# Fitting a nanobody to prefoldin subunit 2

An isoleucine projects from a helix of the target, prefoldin subunit 2 from Fungi incertae sedis, offering a hydrophobic surface to the starting nanobody's CDR2 loop.

Target sequence: MSQNDIVKEFNAYKQELQGLASKAGELEMEIEEHKLVIDTIKPMEPERTCFRLINGVLVERTVKEVLPALEANLEGISKIISVIMEQYKKKETEFIEFQKKNKIRDGQINQS

Starting nanobody: EVQLVESGGGLVQAGGSLRLSCVASGIGYNIDFMAWYRQPPGNERDWVATIDGDLKAYADSVKGRFTVSRDNAKNTLYLQMNSLEPEDTATYYCWDLRAGIWGQGTLVTVSS

This is the structural model for those sequences.
């Protein structure tokens, strides 16, 4: 493997790990937003009106319609985060082994 | 105006396969973060699968049998259902997590 090939592969690992971490962070923020809405509407009367603005159209819902959807949505997002975390850990392990194999110190690429 | 329309449901024997489609329509509307849910007769709506880009998550009851996918050019979400069991009998709905909208549903009946 040439030095140019090593640098290319090193940067590919970094980019993939950074992308996974960034995506997980976005989804964690969405989880917190969902939790806040759930906490706000959960004590309300089931028949109470909730309005949502969807693409400029106000859609009328009730708490009993919205709450189960938000809770199920939270579950789906959490499952995707779990998949990301598994992929991150696997790729991180591969990256550490790649660096050991090529005698690379953290954050640096050696040329000989 | 913005809507999701499921299709592909029907009557199938146990062990059989079906592919469900969810076509999204509306000016400037594109599917992104999507899920499949199902509602068995007389029961609550259950999460089945979620897709975000290439990331996919599945309920334990369908892992290995169902595959979620999408075709961005056709603005269509798919659910490939293999090795169907009578317990899979339900109305299947697609859900857009960002837009917060449901489709009308498509009925799948699995008979022995």
């Amino acid at each position: 493997m040439s030095q140019n090939d090593i640098v290319k592969e090193f940067n590919a690992y970094k980019q993939e790990l950074q992308g996974l971490a960034s995506k997980a962070g976005e989804l964690e923020m969405e989880i917190e937003e969902h939790k806040l809405v759930i906490d706000t509407i959960k004590p309300m009367e089931p028949e109470r009106t909730c309005f949502r603005l969807i693409n400029g159209v106000l859609v009328e819902r009730t708490v009993k319609e919205v709450l189960p959807a938000l809770e199920a949505n939270l579950e789906g997002i959490s499952k995707i985060i779990s998949v990301i975390m598994e992929q991150y850990k696997k790729k991180e392990t591969e990256f550490i082994e790649f660096q050991k194999k090529n005698k690379i110190r953290d954050g640096q690429i050696n040329q000989s | 105006e913005v809507q999701l329309v499921e299709s592909g449901g029907g009557l199938v024997q146990a062990g059989g396969s079906l592919r469900l489609s969810c076509v999204a329509s509306g000016i400037g509307y594109n599917i992104d973060f999507m899920a499949w849910y199902r509602q068995p007769p007389g029961n609550e709506r259950d999460w089945v699968a979620t897709i975000d880009g290439d990331l996919k998550a599945y309920a334990d009851s369908v892992k290995g049998r169902f595959t979620v996918s999408r075709d961005n050019a056709k603005n269509t979400l798919y659910l490939q259902m293999n090795s169907l069991e009578p317990e899979d009998t339900a109305t299947y709905y697609c859900w857009d997590l960002r837009a917060g909208i449901w489709g009308q549903g498509t009925l799948v009946t699995v008979s022995s």

That isoleucine is target Ile80. Numbering runs sequentially along each chain, and residues belong to the binder unless marked as the target's. Every structure and binding effect here is computed, not measured. Each variant is built on and compared with the baseline, the best design so far.

## 1. T50A

Thr50 in CDR2 rests against target Ile80. What does trimming it to alanine do?

Prediction: The rank is about the same, and the baseline stays. Ala50 still reaches target Ile80, so the hydroxyl seems dispensable here.

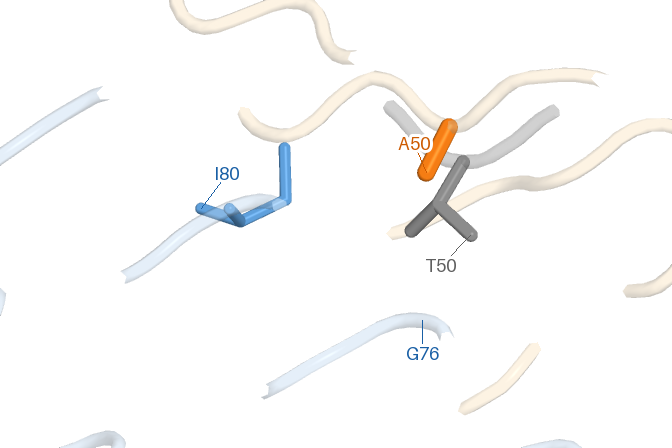
T50A beside target Gly76 and Ile80, with the old side chain gray, the new one orange and target residues blue. In every panel, a dashed line is a polar contact in that particular model; the text goes by what most predictions agree on, which may be fewer bonds.

## 2. A99G

Ala99 in CDR3 grazes target Arg52 and Ile54. Does its methyl group matter?

Prediction: Computed binding is essentially unchanged, and the swap is not kept. Gly99 still brushes target Arg52, suggesting that the methyl adds little.

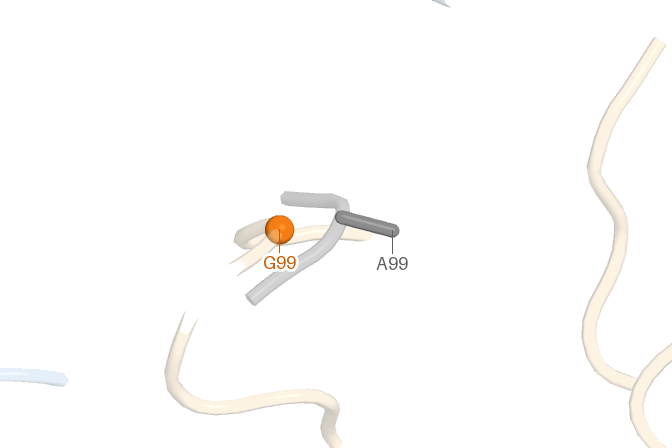
A99G, with no target residue near enough to draw.

## 3. F33L/A57Y

Phe33 in CDR1 contacts target Leu27 and Ile77, while Ala57 in CDR2 meets target Lys79 and Ile80. What if the first shrinks and the second grows?

Prediction: The variant ranks worse and cannot be placed reliably on the target. Tyrosine may crowd the helix, or leucine may leave a gap.

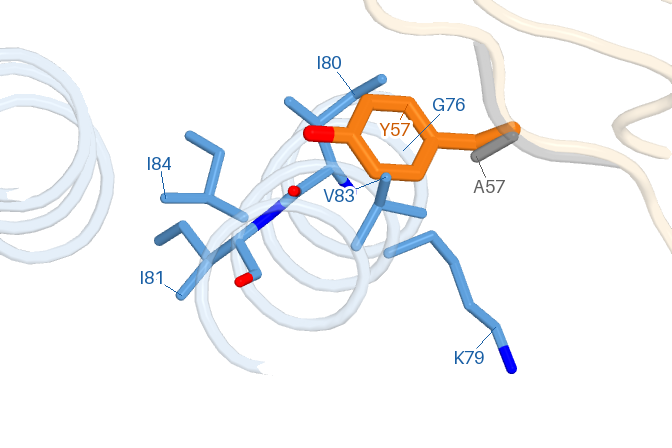
A57Y laid onto the earlier design's pose, near target Lys79, Ile80 and Val83.

## 4. D52L/G53S

In CDR2, Asp52 forms a salt bridge with target Lys23, and Gly53 has no lasting contact. How do leucine and serine compare?

Prediction: The pair is superior by the score and becomes the baseline. Leu52 lies against target Leu27 and Ile80, Ser53 finds no steady partner, and framework Tyr37 trades contact with target Ala72 for a hydrogen bond to target Glu75. Covering hydrophobic surface may be worth more than the salt bridge, though neither swap is tested alone.

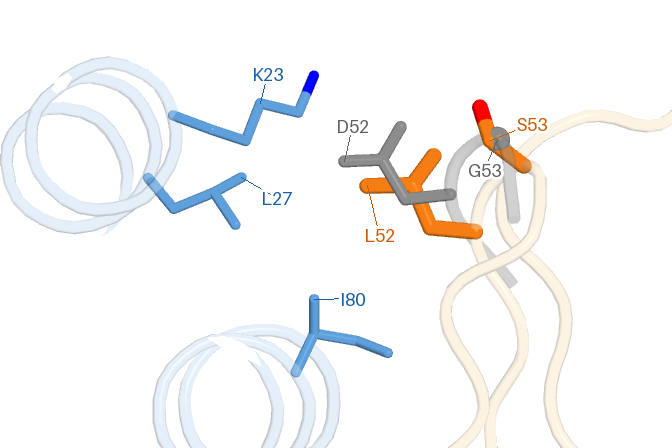
D52L/G53S with target Lys23, Leu27 and Ile80.

## 5. L52D/A99R

Leu52 covers target Leu27 and Ile80, and Ala99 skims target Ile54. What happens when aspartate returns at 52 and arginine enters at 99?

Prediction: Computed binding goes down. The bridge to target Lys23 re-forms, while Arg99 only brushes target Ile54 and Asn55. This fits a preference for leucine at 52, although arginine may share the blame.

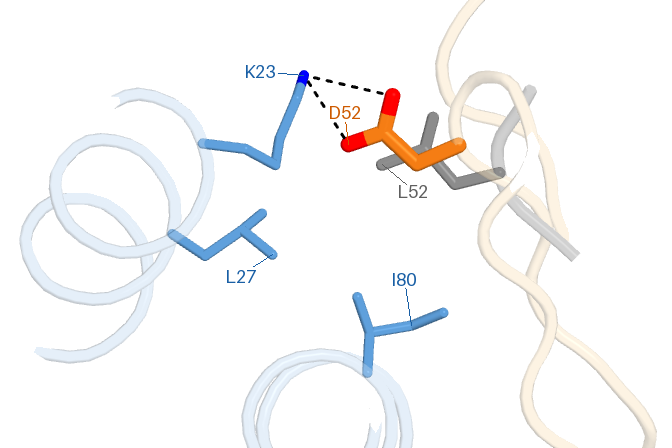
L52D with target Lys23, Leu27 and Ile80.

## 6. K56E/L97I

Lys56 in CDR2 lightly touches target Ile80 and Val83. Leu97 in CDR3 sits against target Asn73 and Gly76, with a backbone hydrogen bond to the former. What follows from a charge reversal and a leucine isomer?

Prediction: The variant underperforms in silico. Ile97 keeps target Asn73 but loses target Gly76, and Glu56 grazes only target Val83. Contacts elsewhere appear around target Arg52 to Asn55 and vanish along the helix at target Glu75 to Lys79, perhaps a poor exchange.

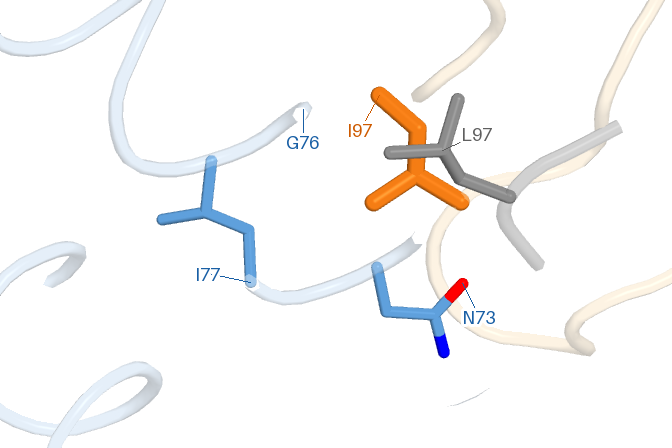
L97I beside target Asn73, Gly76 and Ile77.

## 7. I27W/L97V

Ile27 in CDR1 has no steady partner, whereas Leu97 meets target Asn73 and Gly76. How do tryptophan and valine fare?

Prediction: They rank far worse, with no dependable docking. Valine, like isoleucine, branches close to the backbone and may fit poorly, but the bulky tryptophan could also be responsible.

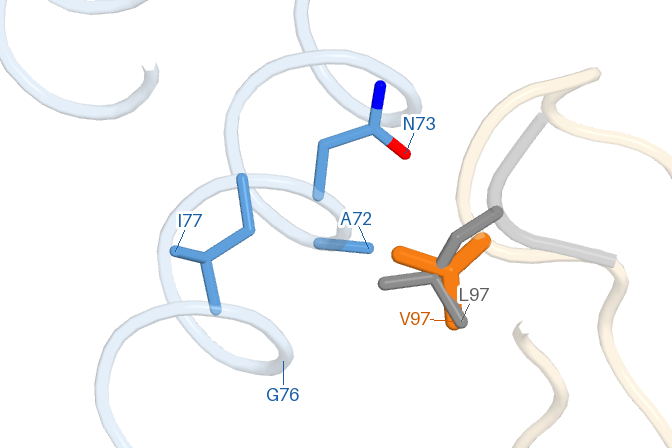
L97V near target Ala72, Asn73, Gly76 and Ile77.

## 8. G100E

Gly100 in CDR3 makes glancing contact with target Arg52 and Arg61. What does glutamate do here?

Prediction: Computed binding goes up sharply, making this the new baseline. Glu100 forms a salt bridge with target Arg52. The swap stands alone, and placing a negative charge beside these positive strand residues is the likely reason for the gain.

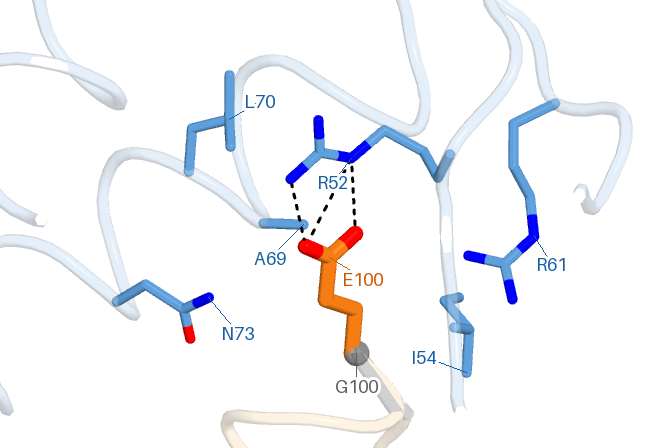
G100E among target Arg52, Ile54, Arg61 and Asn73.

## 9. A57T

Ala57 sits against target Lys79. What comes of the somewhat larger, polar threonine?

Prediction: The variant is far inferior by the score. The nanobody docks differently, with Thr57 hydrogen-bonded to target Gln87. The original arrangement may lack room for a branched side chain.

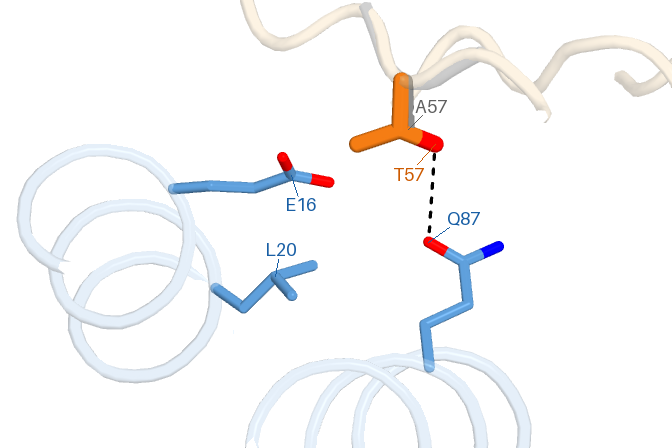
A57T with target Glu16, Leu20 and Gln87, the old binder laid onto the new pose.

## 10. A99P

Ala99 now skims target Ile54 and Arg61. How does proline's rigid ring affect things?

Prediction: It is predicted to impair binding severely. The nanobody shifts, Pro99 meets target Asn55 in place of Tyr29, and Tyr37 loses its hydrogen bond to target Glu75. Since glycine is tolerated in variant 2, backbone restriction is a plausible cause.

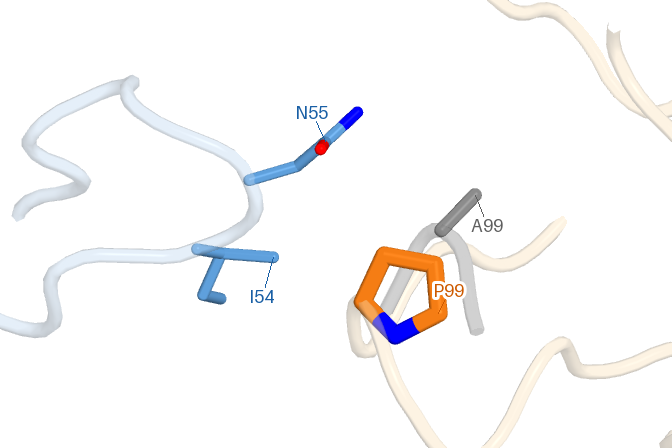
A99P with target Ile54 and Asn55, the old binder laid onto the new pose.

## 11. K56L/E100G

Lys56 brushes target Ile80 and Val83, and Glu100 pairs with target Arg52. What if both charges go?

Prediction: The design ranks far worse, and its placement is uncertain. Losing the salt bridge probably hurts, but variant 4 docks with Gly100, so Leu56 likely contributes.

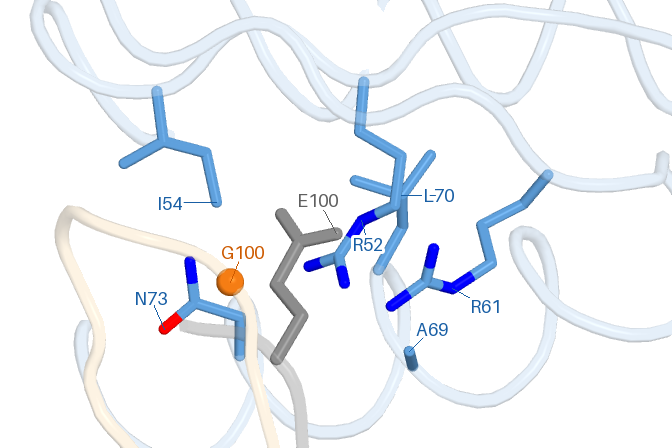
E100G near target Arg52, Ile54 and Arg61.

## 12. L55F/A57P

Leu55 in CDR2 nestles against target Ile80 and Ile84, and Ala57 against target Lys79. What do phenylalanine and proline bring?

Prediction: Computed binding drops steeply. In a different docking arrangement, Phe55 contacts target Gly19 and Leu20, while Pro57 grazes target Glu16 and Gln87. Either added bulk or a constrained backbone could spoil the original fit.

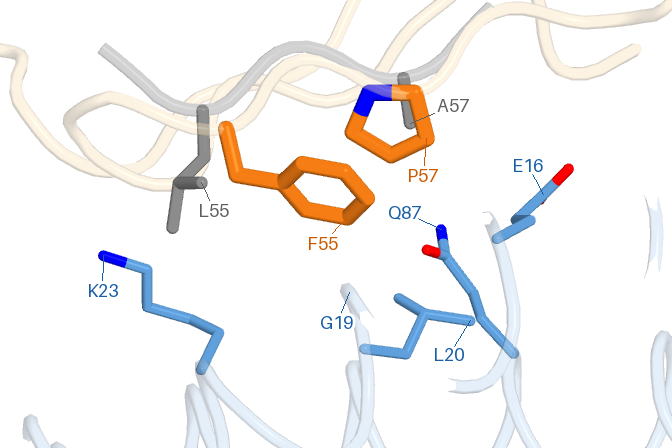
L55F/A57P with target Glu16, Gly19, Leu20 and Gln87, the old binder laid onto the new pose.

## 13. F33A/E100G

Phe33 now leans on target Ile77 and Ile80, while Glu100 bridges to target Arg52. What results from cutting both back?

Prediction: The variant underperforms badly in silico and has no reliable placement. It differs from variant 4, which docks, only by Ala33, suggesting that the aromatic ring helps seat the nanobody.

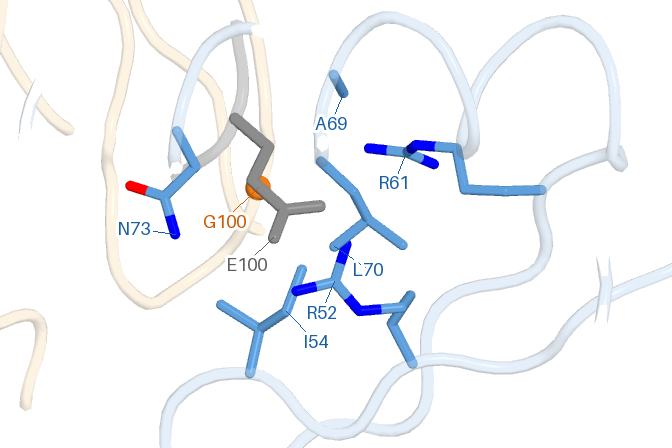
E100G with target Arg52, Arg61 and Leu70.

## 14. L97P/E100M

Leu97 has its backbone hydrogen bond to target Asn73, and Glu100 its bridge to target Arg52. How do proline and methionine perform?

Prediction: By the score they are far inferior, and no trustworthy complex emerges. Proline lacks an amide hydrogen and methionine lacks a charge, so both interactions may be lost.

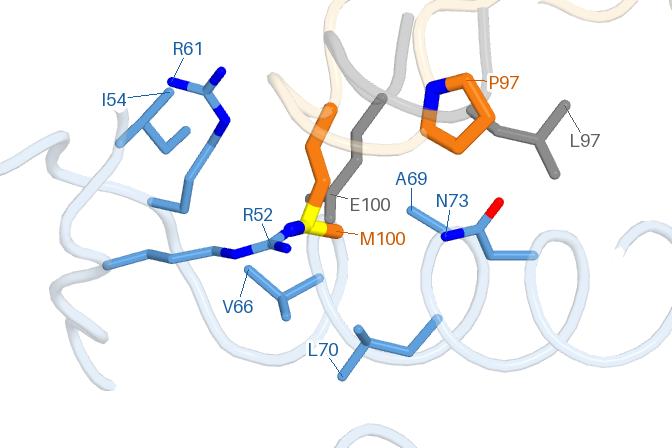
L97P/E100M among target Arg52, Arg61, Ala69 and Asn73.

## 15. W95F

Trp95 in CDR3 lies across target Ala69, Ala72 and Asn73, hydrogen-bonding to the last. What changes with a smaller aromatic ring?

Prediction: Phenylalanine ranks worse. It touches the same residues but cannot form the hydrogen bond, which points to a role for tryptophan's ring nitrogen.

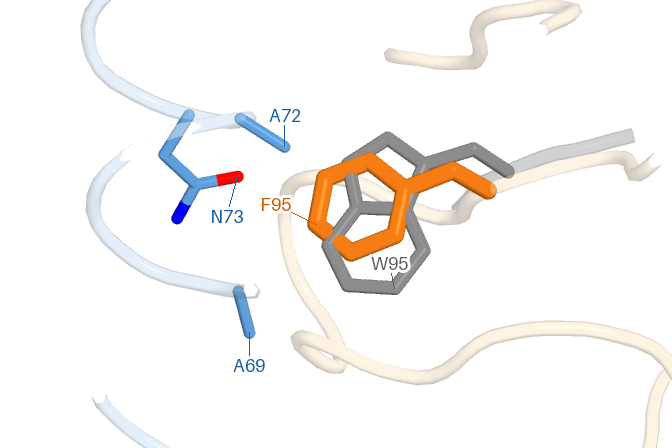
W95F against target Ala69, Ala72 and Asn73.

## 16. Y29F/L52R

Tyr29 in CDR1 contacts target Asn55, and Leu52 contacts target Leu27 and Ile80. What if one loses a hydroxyl and the other gains a positive charge?

Prediction: The pair is predicted to impair binding. Arg52 keeps leucine's partners and adds a salt bridge to target Glu30, but Phe29 only skims target Asn55, and Phe33 loses target Ile80. Looser packing may outweigh the new bridge, with either swap at fault.

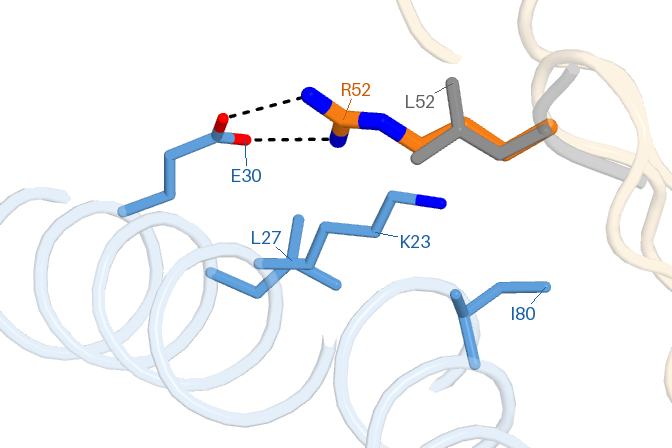
L52R with target Lys23, Leu27, Glu30 and Ile80.

## 17. Y29F/L97N

Tyr29 rests on target Asn55, and Leu97 on target Asn73 and Gly76. How does the same phenylalanine fare alongside asparagine at 97?

Prediction: Computed binding falls, so the baseline stands. Asn97 and Glu100 gain hydrogen bonds to target Asn73, yet Asn97 misses target Gly76, Phe29 has no steady contact, and Phe33 trades target Ile80 for target Gly76. Added polar bonds apparently fail to repay lost packing, though the swaps cannot be separated.

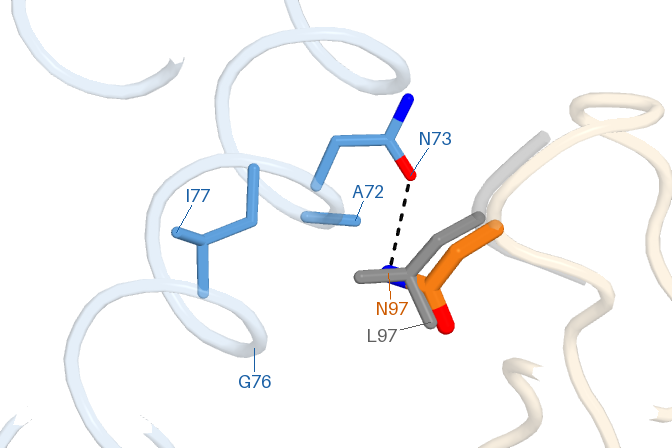
L97N beside target Ala72, Asn73, Gly76 and Ile77.

## What this target wants

The best design is variant 8, which carries D52L/G53S/G100E. It ranks far better than the start and has a confidently predicted interface.

Final sequence: EVQLVESGGGLVQAGGSLRLSCVASGIGYNIDFMAWYRQPPGNERDWVATILSDLKAYADSVKGRFTVSRDNAKNTLYLQMNSLEPEDTATYYCWDLRAEIWGQGTLVTVSS

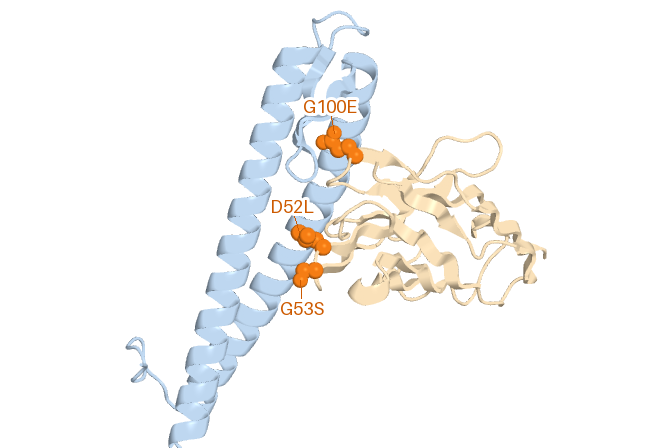
The final complex, with the target pale blue, the binder pale orange and the side chains changed by D52L/G53S/G100E as orange spheres.

The predictions favor a hydrophobic cluster around target Ile80, formed by an aromatic Phe33 with Leu52 and Leu55, although the evidence for these comes from paired swaps. Nearby, position 57 does best as a small alanine, while position 50 accepts threonine or alanine in the starting design.

In CDR3, the clearest predicted gain comes from an acidic residue at 100 facing target Arg52. The models also favor Trp95, a ring that donates a hydrogen bond to target Asn73, and probably leucine at 97, which reaches target Gly76. Arg98 pairs with target Glu30, Tyr29 meets target Asn55, and framework Tyr37 and Trp47 line the helix around target Glu75. Of these, only Tyr29 is varied.

The predictions argue against proline at 99 and larger residues at 57 and, less certainly, against charge at 52 or replacing Tyr29, Lys56 or Leu97. A new salt bridge or hydrogen bond is not expected to help when it costs the surrounding fit.